Biochemist: Which surface of the target, a redoxin domain-containing protein from Hyellaceae, does this minibinder cover? Here are the sequences.

Target: MNTIGNYAPDFELPGIDQKVYHLGNYRRQFQAIAVVFMSDLSEVNHYIERLKQLQTDFGGQKFTVIAIDSNYSPQPIAENIKAMQKYAHARKLNFPYLRDSNQDVAKAFKTQILPTVYLLDSDAVIRYQGRIDDGTESAVNHHYLRNSVESMLAGGRIERNYVDPVGVKINWRPQ

Starting binder: MSFAEILFKRLIRLYKNGKISKEDYEFLKDVYKNMKDSSKDGKYTSSEESFFLEIFEEIMKKYQ

Folding the sequences together gives this model.
Amino acid sequence: MNTIGNYAPDFELPGIDQKVYHLGNYRRQFQAIAVVFMSDLSEVNHYIERLKQLQTDFGGQKFTVIAIDSNYSPQPIAENIKAMQKYAHARKLNFPYLRDSNQDVAKAFKTQILPTVYLLDSDAVIRYQGRIDDGTESAVNHHYLRNSVESMLAGGRIERNYVDPVGVKINWRPQ
Amino acid sequence: MSFAEILFKRLIRLYKNGKISKEDYEFLKDVYKNMKDSSKDGKYTSSEESFFLEIFEEIMKKYQ
């Protein structure tokens, strides 16, 4: 579902650093936030270096990525966080990585596909939504997220503000 | 003394008595420390306290 122009749902989620992140407070530090729903999946892992590069390139301009793992797991939250810590260490992630154990945040954002990005402005309004880029193991032809970040930080309009996400369905808790 | 402080004192005793692994102790200690640090910034400690309590209960199930 396209949610461009809506206020992003607020959230309070624990991160791999074992701190609780509050979007409403955290956003005050930034002009732009890319909220990325993702997990340790091959369909996500090929984006990781490009997300890290985005963080490196724009982090000095009040931009950050915030990644959220909302995939269902029967394991306790502490075990999920420990697994996420190992993943983040192995990939040398340079952005916050949070756990949405009850999936309420994924439901509130209405995300269905991993990975999906929601690019927020300083008022937490969704200005870009969907696919990160059209790359896989090969060269990227369309840098959807990067171009949107550049435009927004320059004070410009995002022309292509929605691109259907491509990936795998989020694993929902069984009923 | 808060309920979280009571549980943390119990955690220390469990560790000293060899009743909980170093890994689980360090994890819970870090969560508790982050909770305490956030309360000095403010008025928004309920989420951090709930996180500590939830994690404490989940980890302690391994040792029942």
């Amino acid at each position: 579902m396209n949610t461009i122009g809506n206020y992003a749902p607020d959230f309070e989620l624990p991160g791999i650093d074992q701190k609780v992140y509050h979007l409403g407070n955290y956003r005050r530090q930034f002009q732009a936030i890319a909220v990325v729903f993702m997990s340790d999946l091959s369909e996500v892992n090929h984006y990781i270096e490009r997300l890290k590069q985005l963080q490196t390139d724009f982090g000095g301009q009040k931009f950050t990525v915030i990644a959220i793992d909302s995939n269902y797991s029967p394991q306790p939250i502490a075990e999920n966080i420990k697994a996420m810590q190992k993943y983040a260490h192995a990939r040398k992630l340079n952005f916050p990585y949070l756990r949405d154990s009850n999936q309420d945040v994924a439901k509130a954002f209405k995300t269905q596909i991993l990975p999906t990005v929601y690019l927020l402005d300083s008022d937490a309004v969704i200005r870009y939504q969907g696919r990160i880029d059209d790359g896989t193991e090969s060269a990227v032809n369309h840098h959807y997220l990067r171009n949107s970040v550049e435009s927004m930080l320059a004070g410009g309009r995002i022309e292509r503000n929605y691109v259907d996400p491509v990936g795998v369905k989020i694993n929902w808790r069984p009923q | 003394m808060s309920f979280a402080e009571i549980l943390f004192k119990r955690l220390i005793r469990l560790y000293k008595n060899g009743k909980i692994s170093k890994e689980d102790y360090e994890f819970l200690k870090d969560v508790y420390k982050n909770m305490k640090d956030s309360s000095k910034d403010g008025k928004y400690t309920s989420s951090e306290e709930s996180f500590f309590l939830e994690i404490f209960e989940e980890i302690m199930k391994k040792y029942q």

Structural biologist: It covers a patch where strand residues, including Glu12, Pro14, Gln18 and Val20, lie beside a helix bearing Ile77, Ala78, Ile81 and Lys82. The binder meets it with its second and third helices. Every structure and outcome here is a computed prediction, and none comes from an assay.

Biochemist: The first trial is T45S+S47T. Do you estimate that it strengthens, weakens or preserves binding?

Structural biologist: Strengthens, by this estimate, so it becomes the running best. On the binder's third helix, Thr47 keeps serine's hydrogen bond to target Glu12 and adds packing against Glu12 and His22, plausibly through its extra methyl group. Loop position 45 has no lasting contact either way, though its contribution cannot be separated.

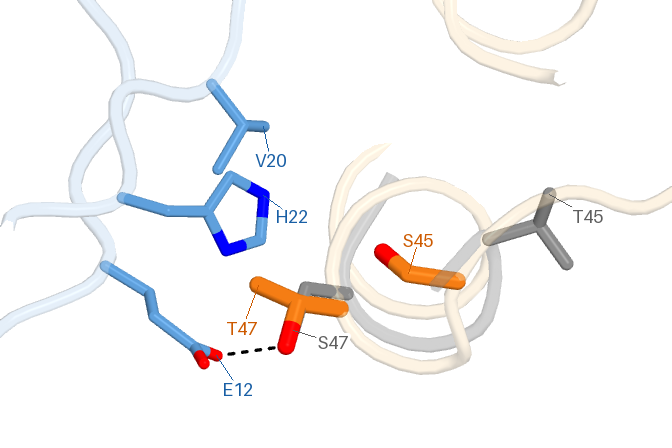
S47T and T45S near target Glu12, Val20 and His22, with old side chains gray, new ones orange and target residues blue. Throughout, dashed lines are the polar contacts of just the one model drawn; the text counts only contacts that most of the models share.

Biochemist: True or false: F27H+E48K boosts affinity over the running best.

Structural biologist: False; predicted affinity falls sharply, and no reliable binding mode emerges. Binder Phe27, on the second helix, rests against target Gln18, Ala78, Ile81 and Lys82, a largely greasy seat that may suit histidine poorly. Lys48 also reverses the charge of a glutamate that hydrogen-bonds to target His22.

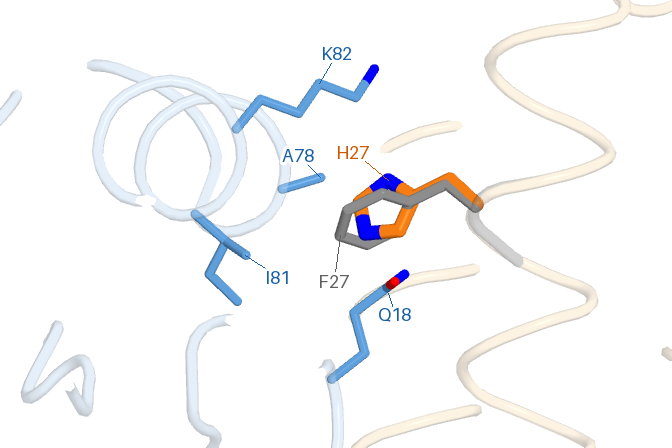
F27H overlaid on the earlier pose, with target Gln18, Ala78, Ile81 and Lys82.

Biochemist: Does F27A+F51V+E58Q+K62Q lose affinity?

Structural biologist: Yes, heavily in the prediction, with no convincing complex. Both interface phenylalanines shrink, including third-helix Phe51, which covers target Pro14, Val20 and Ile81. Lost nonpolar contact is the likely cause, although the binder's Glu58, by target Pro76, and its peripheral Lys62 change too.

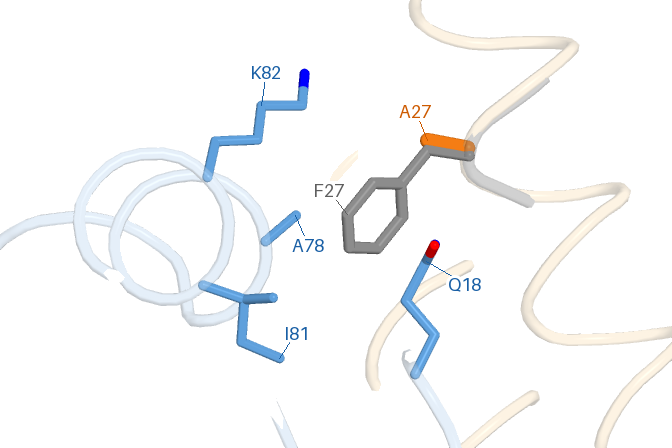
F27A overlaid on the earlier pose, with target Gln18, Ala78, Ile81 and Lys82.

Biochemist: What is your estimate for F51L+E58S?

Structural biologist: Weaker binding, by this estimate. Binder Leu51 still touches target Pro14 but no longer reaches Val20 or Ile81, suggesting that leucine cannot span the patch as the ring does. Ser58 stays against target Pro76 but lacks glutamate's hydrogen bond to the Ile77 backbone.

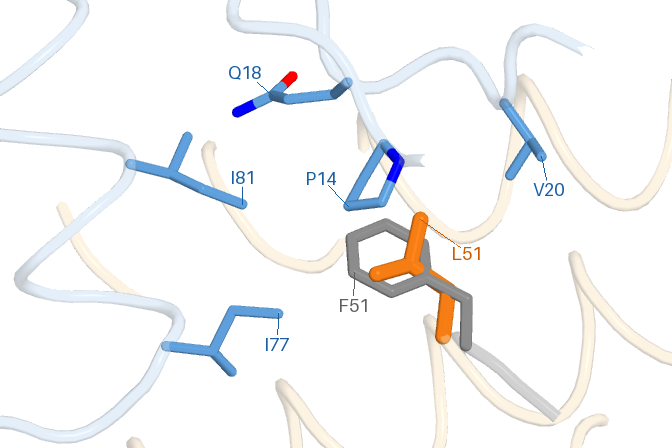
F51L with target Pro14, Val20 and Ile81.

Biochemist: True or false: F51I+E58L raises affinity.

Structural biologist: False; computed affinity drops steeply, and the binder's placement becomes uncertain. Isoleucine is hydrophobic but lacks the breadth of Phe51, so shape may matter as much as greasiness. Leucine at binder position 58 also cannot hydrogen-bond through its side chain to the target backbone.

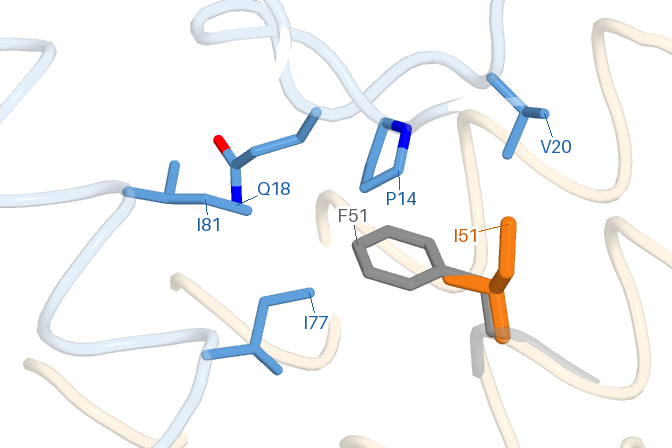
F51I overlaid on the earlier pose, with target Pro14, Val20 and Ile81.

Biochemist: Does F27Y+E58F lose affinity?

Structural biologist: Yes, a large loss is predicted, without a dependable pose. Tyrosine keeps the ring at binder position 27, but its hydroxyl may be hard to accommodate near target Ala78 and Ile81. Phe58 could also crowd target Pro76, and this pair cannot distinguish those explanations.

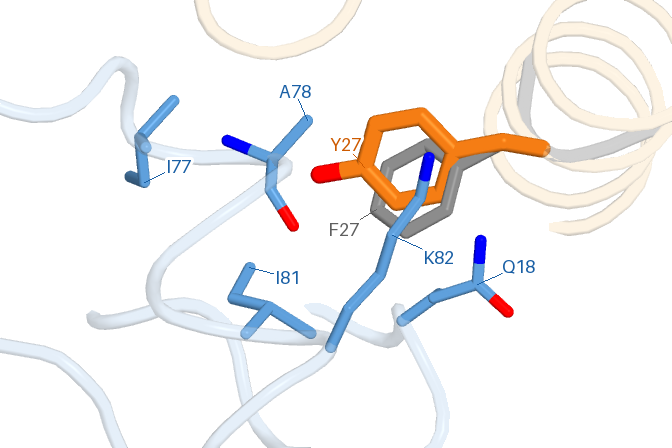
F27Y overlaid on the earlier pose, with target Gln18, Ala78, Ile81 and Lys82.

Biochemist: Does D24Y+D30F+E48R+F51L strengthen, weaken or preserve binding?

Structural biologist: Weakens it greatly, by this estimate, leaving no trustworthy complex. The binder gives up Asp24's salt bridge to target Lys82, Glu48's hydrogen bond to His22 and the Phe51 ring. Asp30, which only grazes target Gln18, becomes bulky. No single substitution can take the blame.

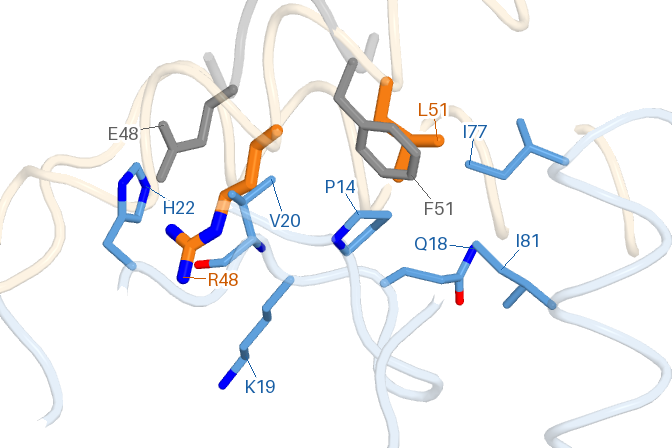
F51L and E48R overlaid on the earlier pose, with target Pro14, Val20, His22 and Ile81.

Biochemist: True or false: M1L+D30K+T47V+E58S boosts affinity.

Structural biologist: False; predicted affinity stays about level, and the running best stands. Binder Lys30 packs against target Gln18, and Phe51 gains Gln18 and Ile77. However, Val47 cannot hydrogen-bond to target Glu12, Ser58 loses the bond to Ile77's backbone, and binder Glu23 and Glu48 lose their polar links to Lys82 and His22. Leu1 stays clear of the target. Gains and losses may cancel.

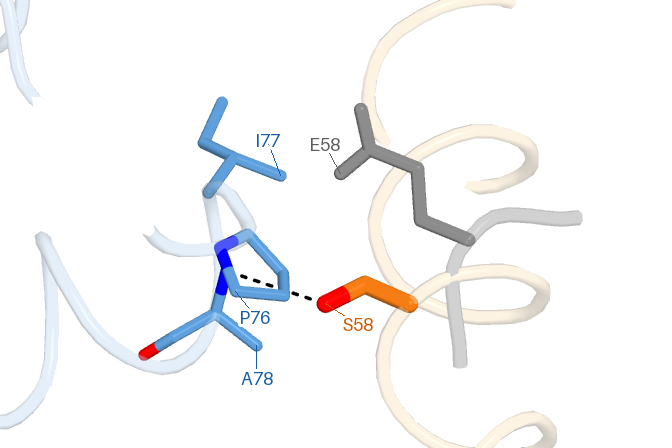
E58S with target Pro76, Ile77 and Ala78.

Biochemist: Does E23D+S45K+F51Q lose affinity?

Structural biologist: Yes, severely in the prediction, which settles on no clear pose. Gln51 offers a polar amide to the target's nonpolar Pro14, Val20 and Ile81, a probable mismatch. Shortening binder Glu23 may also strain its salt bridge to target Lys82, while Lys45 replaces a loop serine with no lasting contact.

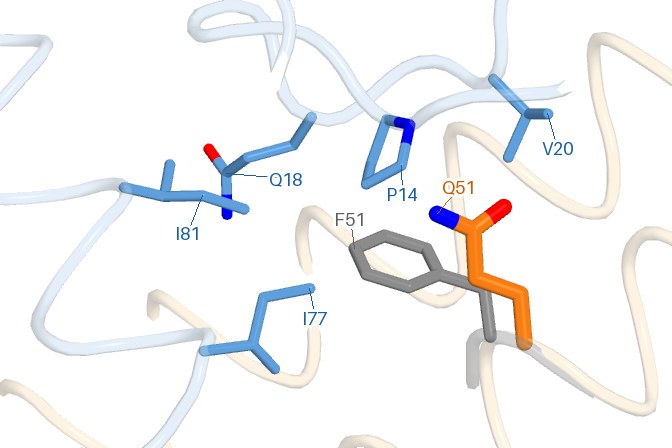
F51Q overlaid on the earlier pose, with target Pro14, Val20 and Ile81.

Biochemist: How do you expect D30K+T47V+E48L to affect binding?

Structural biologist: I expect it to weaken greatly, and no credible complex is predicted. D30K and T47V were tolerated in the level variant, so suspicion falls on E48L in this combination. A branched leucine may fit poorly where binder Glu48 lies against target Val20 and His22.

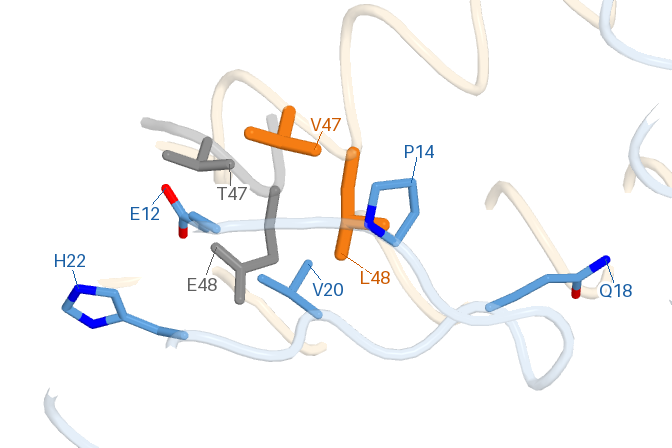
T47V and E48L with target Glu12, Val20 and His22.

Biochemist: True or false: M1L+D30K increases affinity.

Structural biologist: True, predicted affinity rises, and this becomes the running best. On the binder's second helix, Asp30 only brushes target Gln18, whereas the longer Lys30 lies against it. A positive charge might also suit nearby target Asp17. Position 1 makes no lasting contact, so D30K is the likelier contributor, though it is not isolated.

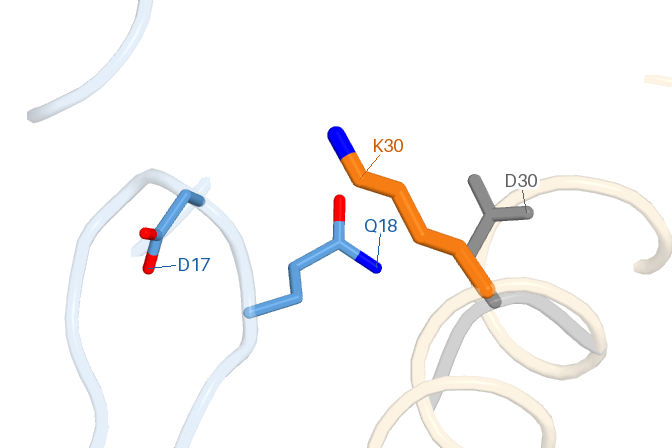
D30K with target Asp17 and Gln18.

Biochemist: Does V31I+I55S+E58S lose affinity?

Structural biologist: No, it makes a large predicted gain and is carried forward. Binder Ile31 packs against target Gln18, as valine did. Ser55 mostly withdraws from target Ile77 and Ala78, while Ser58 keeps Pro76 but gives up hydrogen bonds to their backbone. Binder Glu23 also loses its salt bridge. Yet Phe51 now reaches target Gln18 and Ile77, so smaller neighbors may let that ring settle in. The contacts do not fully explain so large a gain.

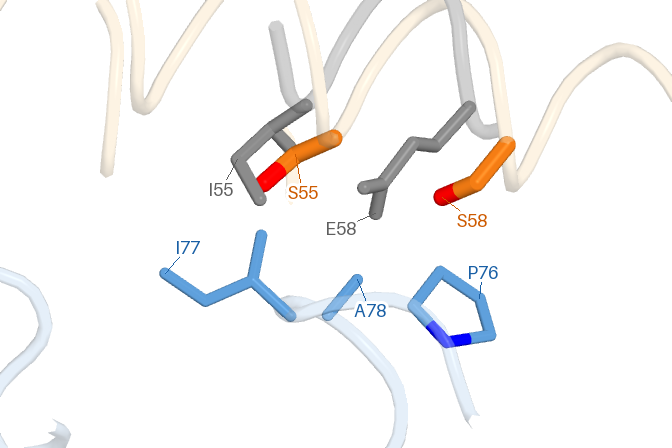
E58S and I55S with target Pro76, Ile77 and Ala78.

Biochemist: What is your estimate for F27L+F51I against this running best?

Structural biologist: Much weaker binding, by this estimate, with no well-defined pose. Both replacements remain hydrophobic, but the binder loses the two rings that share target Gln18 and Ile81. Smaller, branched side chains probably cannot cover the same surface.

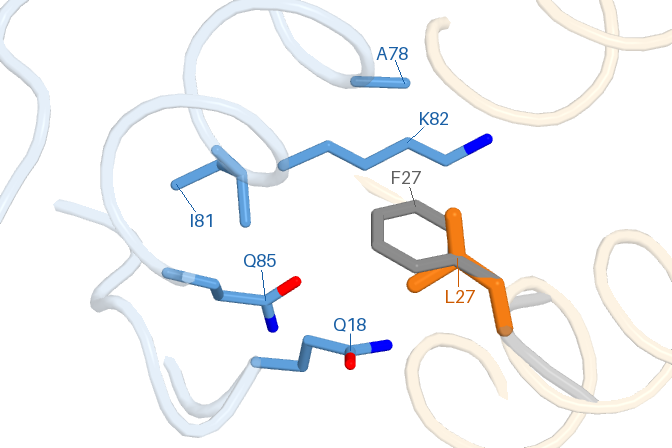
F27L overlaid on the earlier pose, with target Gln18, Ala78, Ile81 and Lys82.

Biochemist: True or false: F27H+E48K boosts affinity in this newer background.

Structural biologist: False; predicted affinity again plunges, and the pose is unresolved. Binder Phe27 still sits against target Ala78 and Ile81, and Glu48 still hydrogen-bonds to His22. The intervening gains evidently do not offset a more polar ring combined with a reversed charge.

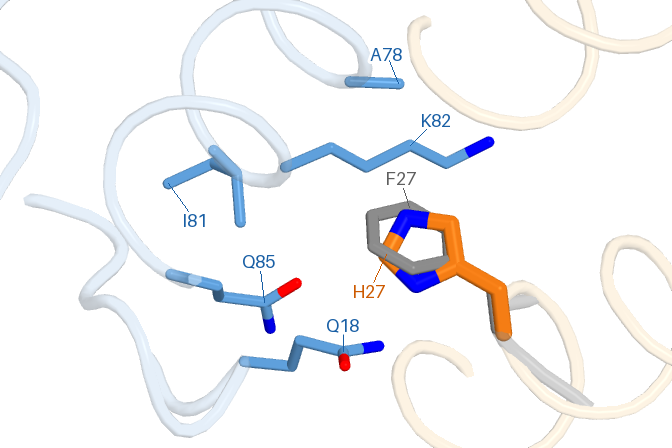
F27H overlaid on the earlier pose, with target Gln18, Ile81, Lys82 and Gln85.

Biochemist: Does A4P+M35A+K43L+E48A lose affinity?

Structural biologist: No, it gains predicted affinity and becomes the running best. Binder positions 4, 35 and 43 make no lasting target contact before or after. Ala48 loses His22 and only skims target Val20, which Phe51 also leaves. These contacts do not explain the gain, but they show that this design can do without Glu48's hydrogen bond.

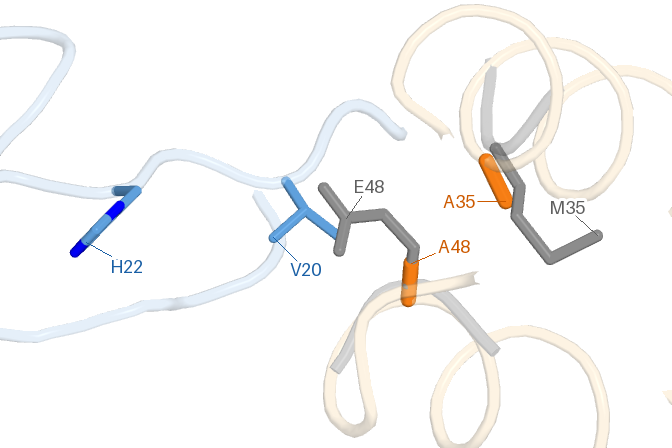
E48A and M35A, with target Val20 and His22.

Biochemist: Does K30F+F51L strengthen, weaken or preserve binding?

Structural biologist: Weakens it markedly, by this estimate, with no reliable placement. Binder Phe51 now spans target Pro14, Gln18, Ile77 and Ile81, and leucine probably falls short of that. A ring replacing Lys30 beside target Gln18 does not compensate and may add to the loss.

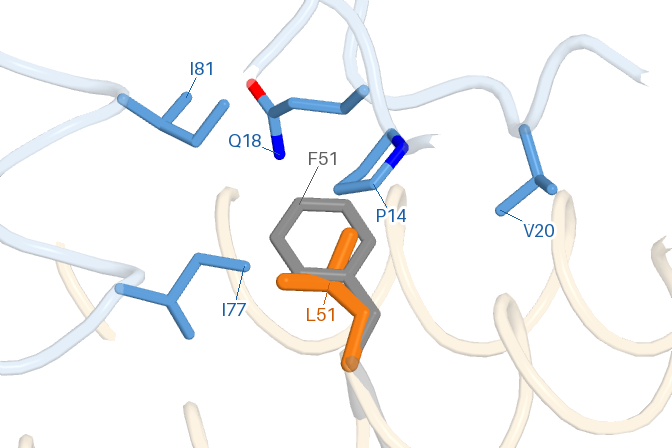
F51L overlaid on the earlier pose, with target Pro14, Gln18, Ile77 and Ile81.

Biochemist: True or false: D24N+F27S+A48V+E54F raises affinity.

Structural biologist: False; a steep fall is predicted, with no convincing pose. Ser27 likely leaves the binder's seat on target Ala78 and Ile81 unfilled, and Asn24 lacks the charge to pair with Lys82. Val48 and Phe54 add bulk where the binder only grazes target Val20 and Ile77, with unknown individual effects.

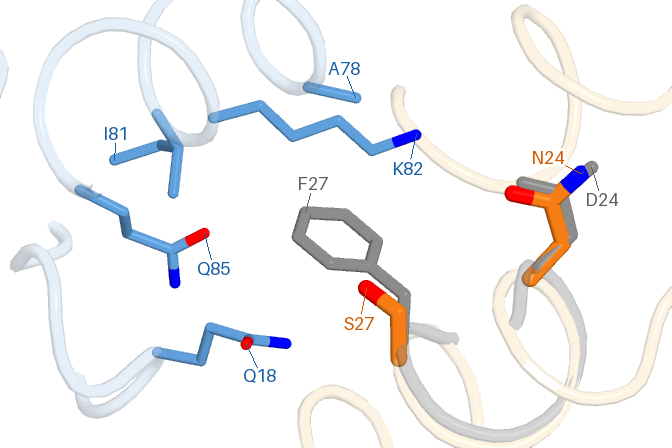
F27S and D24N overlaid on the earlier pose, with target Ala78, Ile81 and Lys82.

Biochemist: Does K30L+N34D lose affinity?

Structural biologist: Yes, the predicted loss is large, and the complex is poorly defined. Binder Asn34 hydrogen-bonds to the backbone of target Gln18 and lies against Lys19. Aspartate lacks its amide donor and could be repelled by target Asp17. Leu30 also removes the lysine beside Gln18, so either substitution may be responsible.

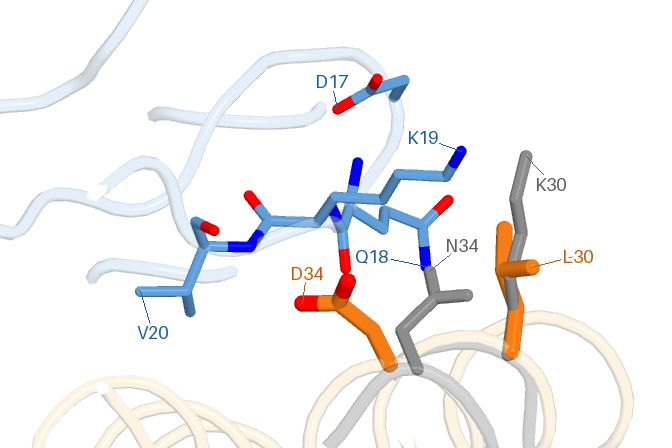
N34D and K30L overlaid on the earlier pose, with target Asp17, Gln18 and Lys19.

Biochemist: Which design comes out best overall?

Structural biologist: The one combining T45S+S47T, M1L+D30K, V31I+I55S+E58S and A4P+M35A+K43L+E48A. It has a confidently modelled interface and far better predicted binding than the start.

Final binder: LSFPEILFKRLIRLYKNGKISKEDYEFLKKIYKNAKDSSKDGLYSSTAESFFLESFESIMKKYQ

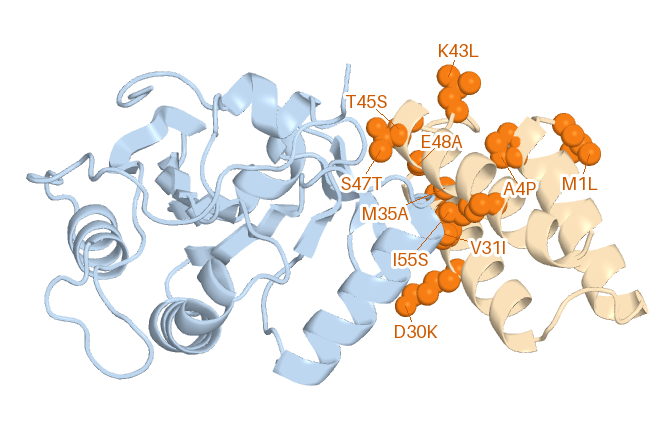
The final complex, with the target pale blue, the binder pale orange and side chains that differ from the start as orange spheres.

Biochemist: So what does this target want from a binder?

Structural biologist: Above all, the predictions favor phenylalanines at binder positions 27 and 51, covering the target's Pro14, Gln18, Ile77, Ala78, Ile81 and Lys82 between them. Every variant replacing either fares worse, although other substitutions always accompany the change.

Around those rings, they favor Lys30 and Ile31 against target Gln18, an Asn34 amide for its backbone, and Asp24 opposite target Lys82. Hydroxyls on binder Ser45 and Thr47 both hydrogen-bond to target Glu12 in the final model, and nonpolar Ile59 rests on target Ala78. Small side chains appear to suit binder positions 48, 55 and 58.

They argue against smaller or more polar replacements for either ring and, more tentatively, against positive or branched residues at 48, bulky hydrophobic ones at 30 or 58, and an acid at 34.